The target is uS10, a protein of the small subunit of the bacterial ribosome. Its site centres on an extended, proline-rich loop, flanked by a helix and several strands, and the binder is a nanobody of 119 residues.

Target sequence: MTEQKAKSSKTSSEEAKKQKELTEIKIKLKSYDSRLLDQSVKKIFEIVKETGSKFCGPIPLPTKKEVFTIIRSPHVDKASREQFERRTHKRLIIIKNLKNETIQKLKRFVIPSGVELRIYL

Starting nanobody: QVQLQESGGGLVQAGGSLRLSCAASGSSISNYDMGWYRQAPGKEREFVAAIYIGGTTYYRDSVKGRFTISRDNAKNTVYLQMNSLKPEDTAVYYCAAASISGGGYSEYWGQGTQVTVSS

Co-folded model of the target and the binder:
Amino acid sequence: MTEQKAKSSKTSSEEAKKQKELTEIKIKLKSYDSRLLDQSVKKIFEIVKETGSKFCGPIPLPTKKEVFTIIRSPHVDKASREQFERRTHKRLIIIKNLKNETIQKLKRFVIPSGVELRIYL
Amino acid sequence: QVQLQESGGGLVQAGGSLRLSCAASGSSISNYDMGWYRQAPGKEREFVAAIYIGGTTYYRDSVKGRFTISRDNAKNTVYLQMNSLKPEDTAVYYCAAASISGGGYSEYWGQGTQVTVSS
Repeated sequence: MTEQKAKSSKTSSEEAKKQKELTEIKIKLKSYDSRLLDQSVKKIFEIVKETGSKFCGPIPLPTKKEVFTIIRSPHVDKASREQFERRTHKRLIIIKNLKNETIQKLKRFVIPSGVELRIYL
Repeated sequence: QVQLQESGGGLVQAGGSLRLSCAASGSSISNYDMGWYRQAPGKEREFVAAIYIGGTTYYRDSVKGRFTISRDNAKNTVYLQMNSLKPEDTAVYYCAAASISGGGYSEYWGQGTQVTVSS
């Protein structure tokens, strides 16, 4: 959506220059499940390699750690208290020399429900 | 497997410069995307800079123009040149190596080196 809006607002001579600049995108992936995250990154890597765009990364972004304390009993007994942690794993990918075929296959790629993906220019 | 050891940290006055080194052993850094991260007390670790296998670099906005990441494959070492240092740059700096292959994603971390910027 954002990428289409940017394309539609540009003039012809600037479009040639901006199309060269728009052949690079950044993808940030997040998941609570590091295995699911890395499987998704590997699938993106394979799509990019297959279609001839240039794959840079992934690099790890710092893991976010959250700690929660839960009380299982309504009587608020200290023995009933538990601690849980949740880790948000993150990866950053840069795709360069972005081919149209790469874009089309990435649009059709189904991202697992436990993985969040954001695209940046 | 690669092992990473940072060095070059220390105390420096605001406006000064410092060069961090990340010496790698056990494997060639030519096979890895390399990065620098930092963590100030009580804060989450944050990304600083990366240099990819192909030479492309990427920087956190707050250090762009002041910091330069580079690699020397012959010395198996990655550098972070830090110029125009600010007190806000005070942190433990970590080197990391990452790769993806048919076997999946791997990442390796150094022990960290302290950088302290005094006013």

Residues are numbered sequentially along each chain, without an antibody numbering scheme. All structures here are predicted, and each outcome is computed from the interface, not measured. Each trial makes one swap in the parent, meaning the best design so far.

## Trial 1: p.Tyr52Leu

Swapping tyrosine for leucine in the binder's CDR2 comes out far behind in the prediction. Tyr52 lies against the target's Cys56, Gly57, Ile59 and Ile94, while the leucine variant cannot be placed reliably. A smaller, branched side chain probably cannot cover the patch as the flat ring does.

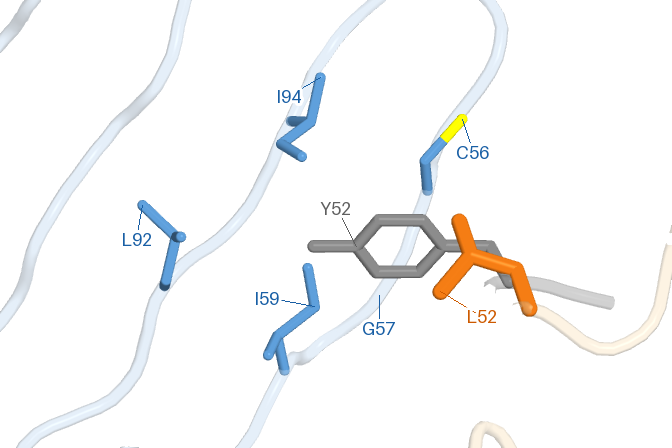
The p.Tyr52Leu swap, with the old side chain in gray, the new one in orange, and target residues including Cys56, Ile59 and Ile94 in blue. In every panel, a dashed line is a polar contact in that particular model; the description keeps to bonds found in a majority of the models.

## Trial 2: p.Glu107Tyr

With tyrosine at this CDR3 position, the design falls far behind the parent. The binder's Glu107 rests on target Pro60 and forms a salt bridge with target Arg91. The variant has no dependable bound structure, plausibly because a neutral ring cannot replace that pairing of charges.

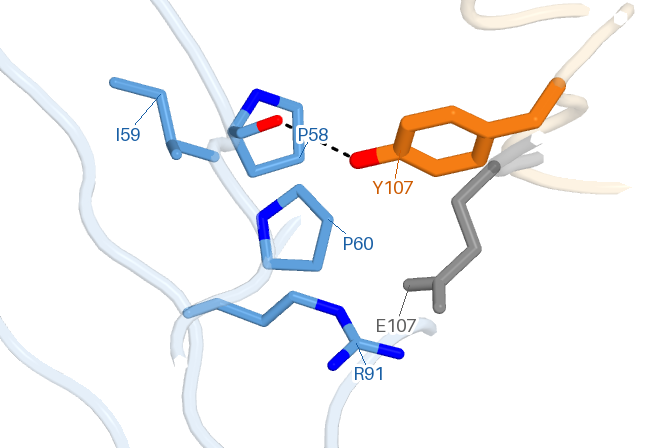
The p.Glu107Tyr swap beside target Pro60 and Arg91.

## Trial 3: p.Tyr105Trp

A larger aromatic in CDR3 also comes out far behind. The binder's Tyr105 sits among the target's Asp38, Pro58, Pro60 and Arg91, where helix, loop and strand meet. Tryptophan may be too bulky for this junction, though its model is too uncertain to show that.

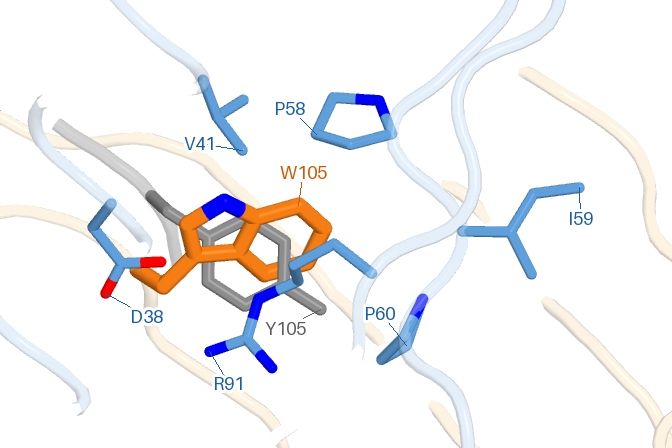
The p.Tyr105Trp swap among target Asp38, Pro58, Pro60 and Arg91.

## Trial 4: p.Ala50Phe

The prediction puts this CDR2 swap behind the parent. The binder's Ala50 meets target Ile59 with just a methyl group, and the phenylalanine variant finds no convincing position. A ring would suit isoleucine chemically, so lack of room is the likelier problem.

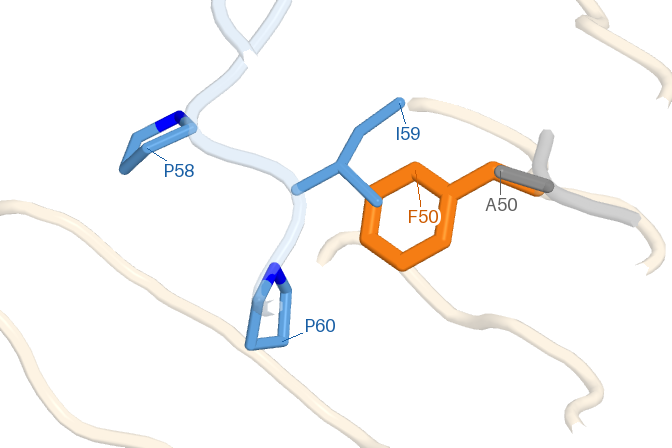
The p.Ala50Phe swap next to target Pro58, Ile59 and Pro60.

## Trial 5: p.Tyr105Asn

Asparagine at binder position 105 lands far behind. Its contacts cannot be read with confidence, but a short amide seems unlikely to span the space from target Asp38 to Pro60 as tyrosine does.

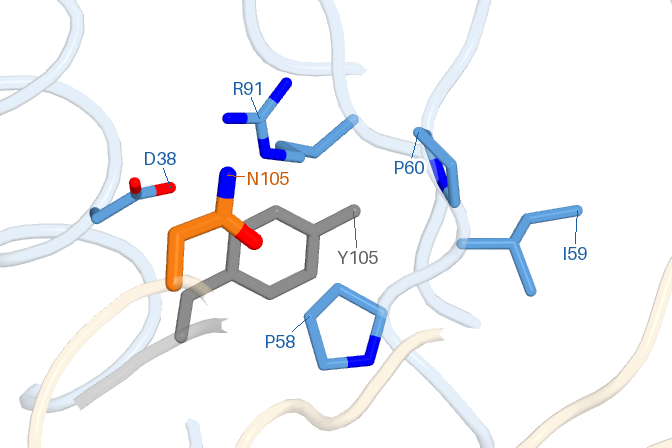
The p.Tyr105Asn variant laid onto the earlier design's pose, near target Asp38, Pro58 and Arg91.

## Trial 6: p.Asp33Asn

Turning this CDR1 acid into its amide comes out far ahead in the prediction. The binder's Asp33 simply leans on target Gly57. Asn33 keeps that contact and adds hydrogen bonds to the backbone of target Gly57 and Pro58, although binder Tyr105 loses touch with target Pro60.

Asparagine is nearly the same shape as aspartate, but it is neutral and can donate hydrogen bonds to backbone carbonyls, which probably explains the gain. This design becomes the parent.

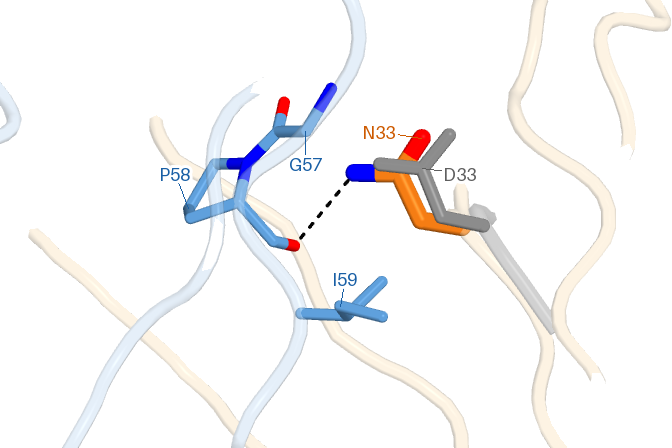
The p.Asp33Asn swap alongside target Gly57, Pro58 and Ile59.

## Trial 7: p.Tyr52Met

Methionine at binder position 52 trails the new parent by a wide margin. It still reaches target Gly57 and Ile59 but gives up Cys56 and Ile94. The binder's Phe47, Thr56 and Tyr58 also part from the target's Leu61, Cys56 and Lys26, respectively. Together with the leucine result, this suggests that the patch needs a broad ring and that hydrophobicity alone is not enough.

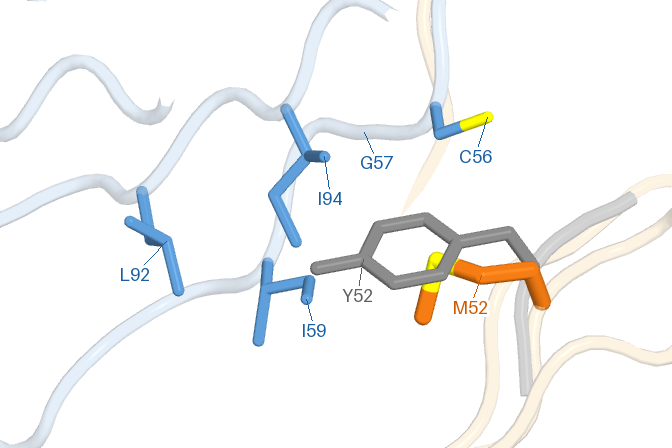
The p.Tyr52Met swap facing target Cys56, Gly57, Ile59 and Ile94.

## Trial 8: p.Asn33Tyr

Placing tyrosine at binder position 33 leaves the design far behind. Asn33 bonds to the target backbone at Gly57 and Pro58, whereas the variant yields no trustworthy arrangement. The long ring presumably cannot fit so close to the main chain.

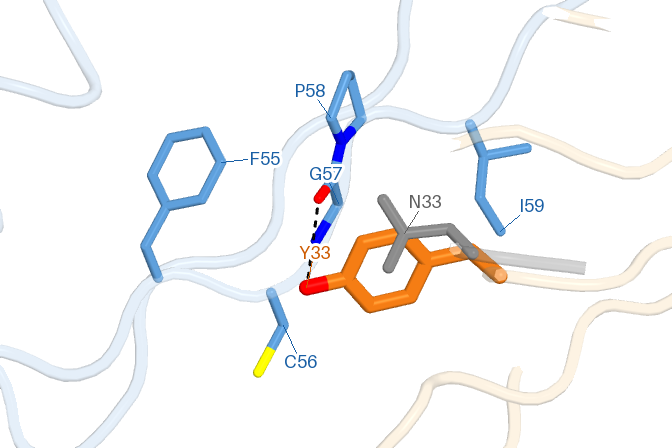
The p.Asn33Tyr swap along the target stretch from Phe55 to Ile59.

## Trial 9: p.Tyr105Gln

Glutamine comes out far behind in the prediction. In this parent, binder Tyr105 touches target Asp38, Pro58 and Arg91, and the variant's placement is unresolved. Glutamine reaches further than asparagine, but it may miss the flat aromatic face that stacks well on proline and arginine.

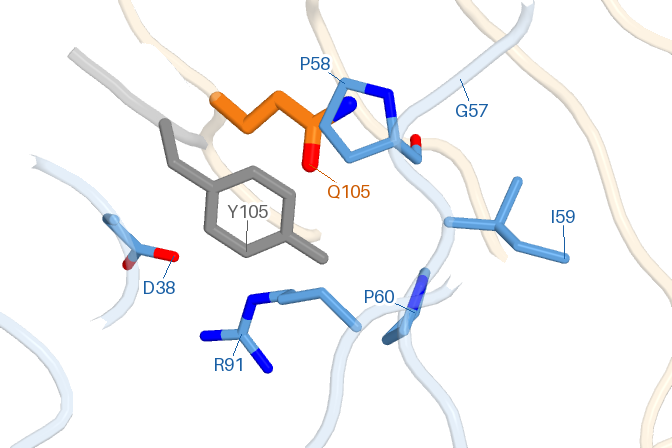
The p.Tyr105Gln variant overlaid on the earlier design's pose, with target Asp38, Pro58 and Arg91.

## Trial 10: p.Tyr58Trp

Enlarging this CDR2 ring puts the design behind the parent. The binder's Tyr58 covers target Lys26, Leu92 and Ile94, and tryptophan keeps only Lys26 and Leu92. Elsewhere, binder Asn33 picks up target Ile59, while binder Thr56 leaves target Cys56. The wider ring appears to sit less neatly on the strands.

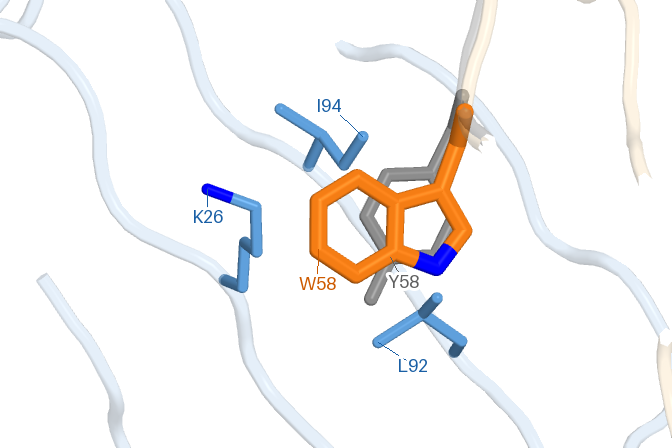
The p.Tyr58Trp swap against target Lys26, Leu92 and Ile94.

## Trial 11: p.Ala98Met

This CDR3 swap comes out far behind. The binder's Ala98 only grazes target Pro58, Ile59 and Pro60, and with methionine no credible complex emerges. The gap beside the loop is probably too small for a long side chain.

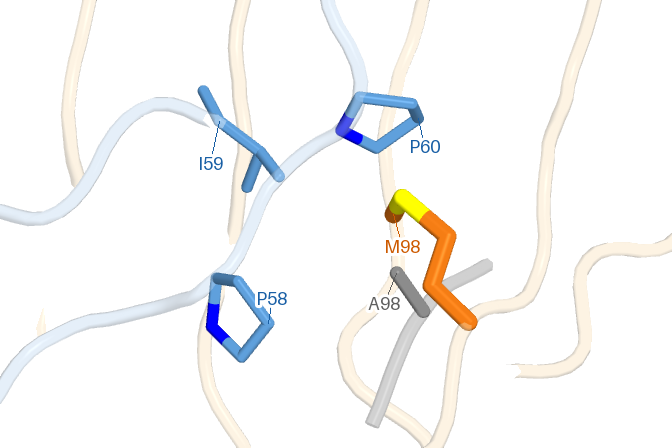
The p.Ala98Met swap near target Pro58, Ile59 and Pro60.

## Trial 12: p.Tyr105Asn

Made this time in the parent carrying Asn33, the swap again ends up far behind. Tyrosine's contacts with target Asp38, Pro58 and Arg91 give way to an uncertain model, so the improvement in CDR1 does not seem to make the ring dispensable.

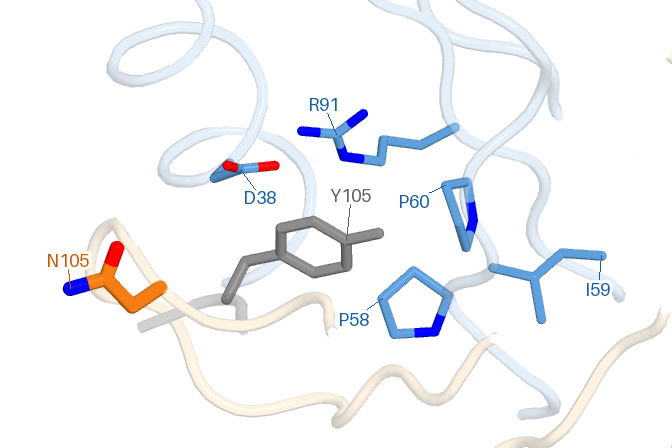
The p.Tyr105Asn variant superimposed on the earlier design's pose, beside target Asp38, Pro58 and Arg91.

## Trial 13: p.Glu107Thr

The prediction places threonine at binder position 107 far behind glutamate. The variant's contacts are unclear, but threonine cannot form the salt bridge to target Arg91. Large and small neutral replacements have now fared alike, which points to the charge as the important feature.

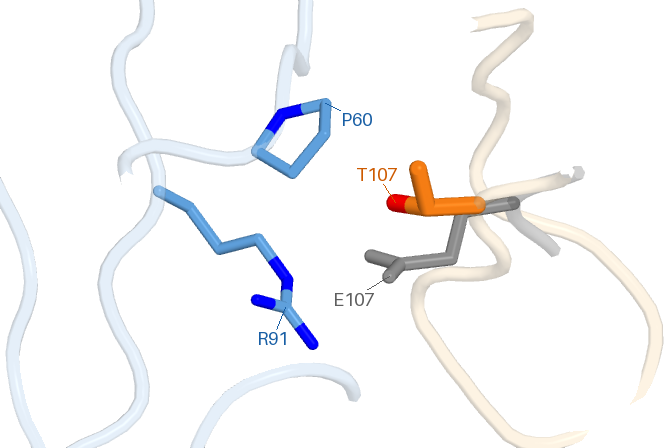
The p.Glu107Thr variant laid onto the earlier design's pose, by target Pro60 and Arg91.

## Trial 14: p.Tyr105Thr

With threonine at binder position 105, the design drops far behind. No reliable binding geometry replaces tyrosine's fit against target Asp38, Pro58 and Arg91. Since smaller polar residues and the larger tryptophan all lose, this spot likely depends on both the ring and its size.

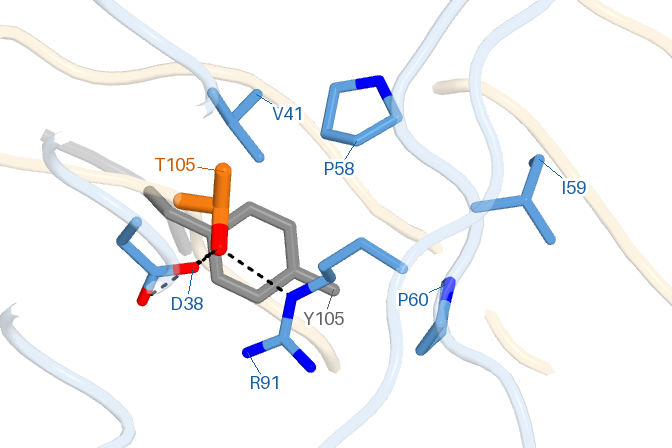
The p.Tyr105Thr swap amid target Asp38, Val41, Pro58 and Arg91.

## Trial 15: p.Asn33Gln

Lengthening the binder's amide by one carbon comes out behind. Gln33 keeps the hydrogen bond to target Gly57 and touches Ile59, but loses the bond to Pro58. In CDR3, Ile100 comes away from target Phe45, and Gly102 loses its backbone hydrogen bond to target Lys42. The extra length may nudge the binder off the helix.

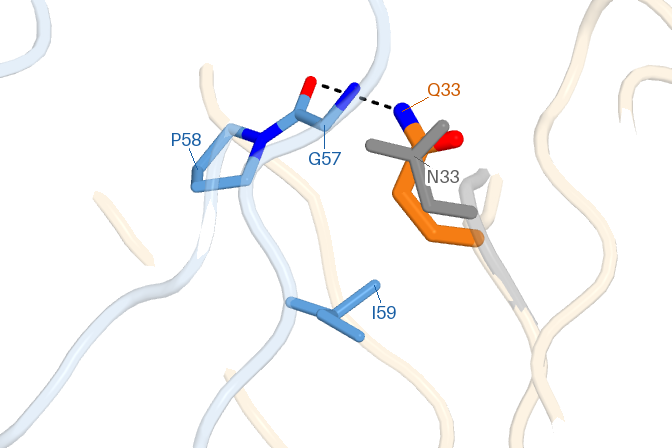
The p.Asn33Gln swap beside target Gly57, Pro58 and Ile59.

## Trial 16: p.Thr56Ser

Serine at this CDR2 position comes out about level with the parent. The binder's Thr56 touches target Cys56, whereas Ser56 hydrogen-bonds to target Lys96. Threonine made that same bond in the starting design, so its extra methyl group seems to matter little. The parent keeps Thr56.

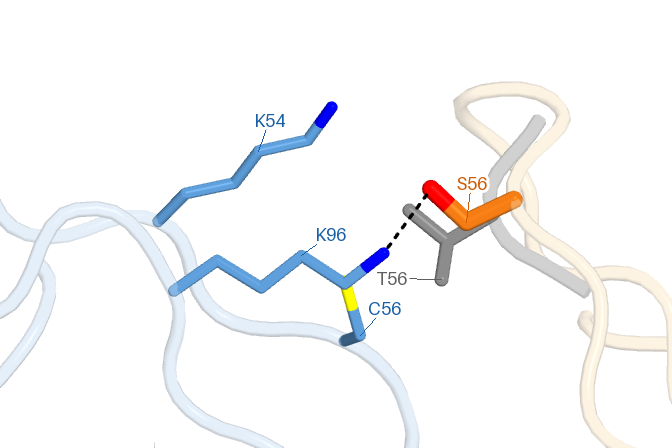
The p.Thr56Ser swap with target Lys54, Cys56 and Lys96.

## Trial 17: p.Asn33His

Histidine at binder position 33 falls behind in the prediction. Like glutamine, it bonds to target Gly57 and touches Ile59 but misses the bond to Pro58. Binder Tyr105 regains target Pro60, while the binder's Ala50 and Ile100 lose target Ile59 and Phe45, respectively. Again, a larger donor appears to disturb the fit elsewhere.

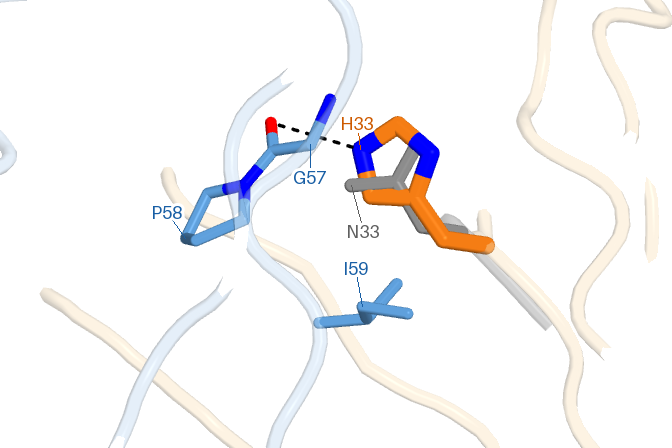
The p.Asn33His swap next to target Gly57, Pro58 and Ile59.

## Trial 18: p.Ala98Ser

Adding a hydroxyl at binder position 98 comes out ahead in the prediction. Where alanine merely brushes the loop, Ser98 hydrogen-bonds to the backbone of target Pro58, although binder Thr56 slips off target Cys56. Serine is probably small enough for a gap that excludes methionine. The swap is kept.

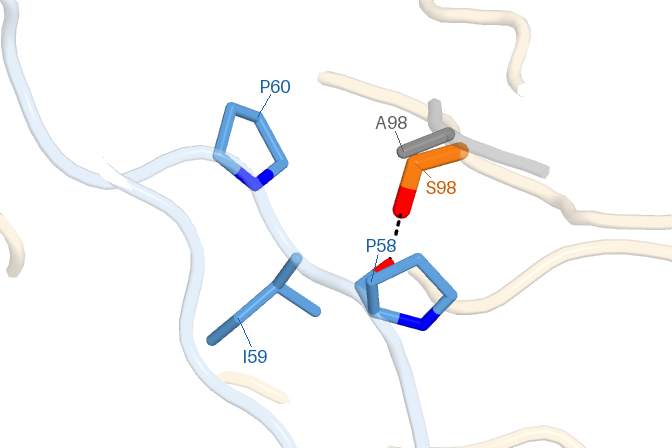
The p.Ala98Ser swap alongside target Pro58, Ile59 and Pro60.

## The resulting design

The best design combines p.Asp33Asn and p.Ala98Ser. It comes out far ahead of the start, and its interface is predicted with moderate confidence. In this model the new residues share the target's backbone, with binder Asn33 bonding to target Gly57 and binder Ser98 to target Pro58.

Final nanobody: QVQLQESGGGLVQAGGSLRLSCAASGSSISNYNMGWYRQAPGKEREFVAAIYIGGTTYYRDSVKGRFTISRDNAKNTVYLQMNSLKPEDTAVYYCAASSISGGGYSEYWGQGTQVTVSS

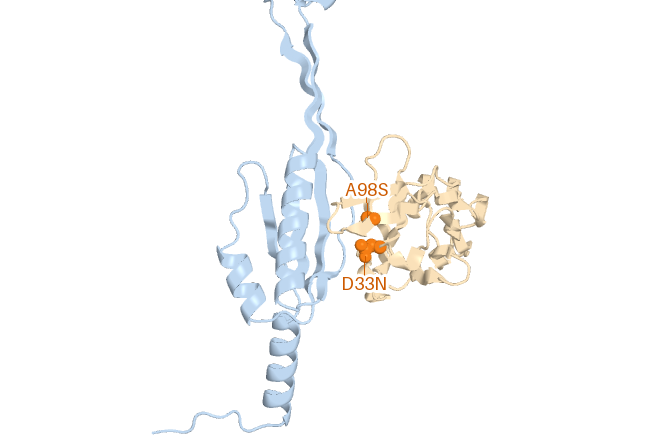
The whole final complex, with the target in pale blue, the binder in pale orange, and the side chains changed by p.Asp33Asn and p.Ala98Ser as orange spheres.

## What this target wants

The predictions favor small, neutral hydrogen-bond donors facing the backbone of the target's loop: asparagine at binder position 33 and serine at 98. Around them, they favor tyrosine at binder positions 52, 58 and 105, a small residue at 50, and glutamate at 107 to pair with target Arg91. Binder position 56 accepts either threonine or serine.

The modelled interface also rests on binder residues that were never varied. Ile100 and Gly102 meet the target's helix, while the framework residues Tyr37, Arg45, Phe47 and Trp109 line the target's loop from Ile59 to Pro62.

The predictions argue against extra bulk at binder positions 33, 50 and 98, an acid at 33, tryptophan at 58 or 105, removing the ring at 52 or 105, and losing the charge at 107.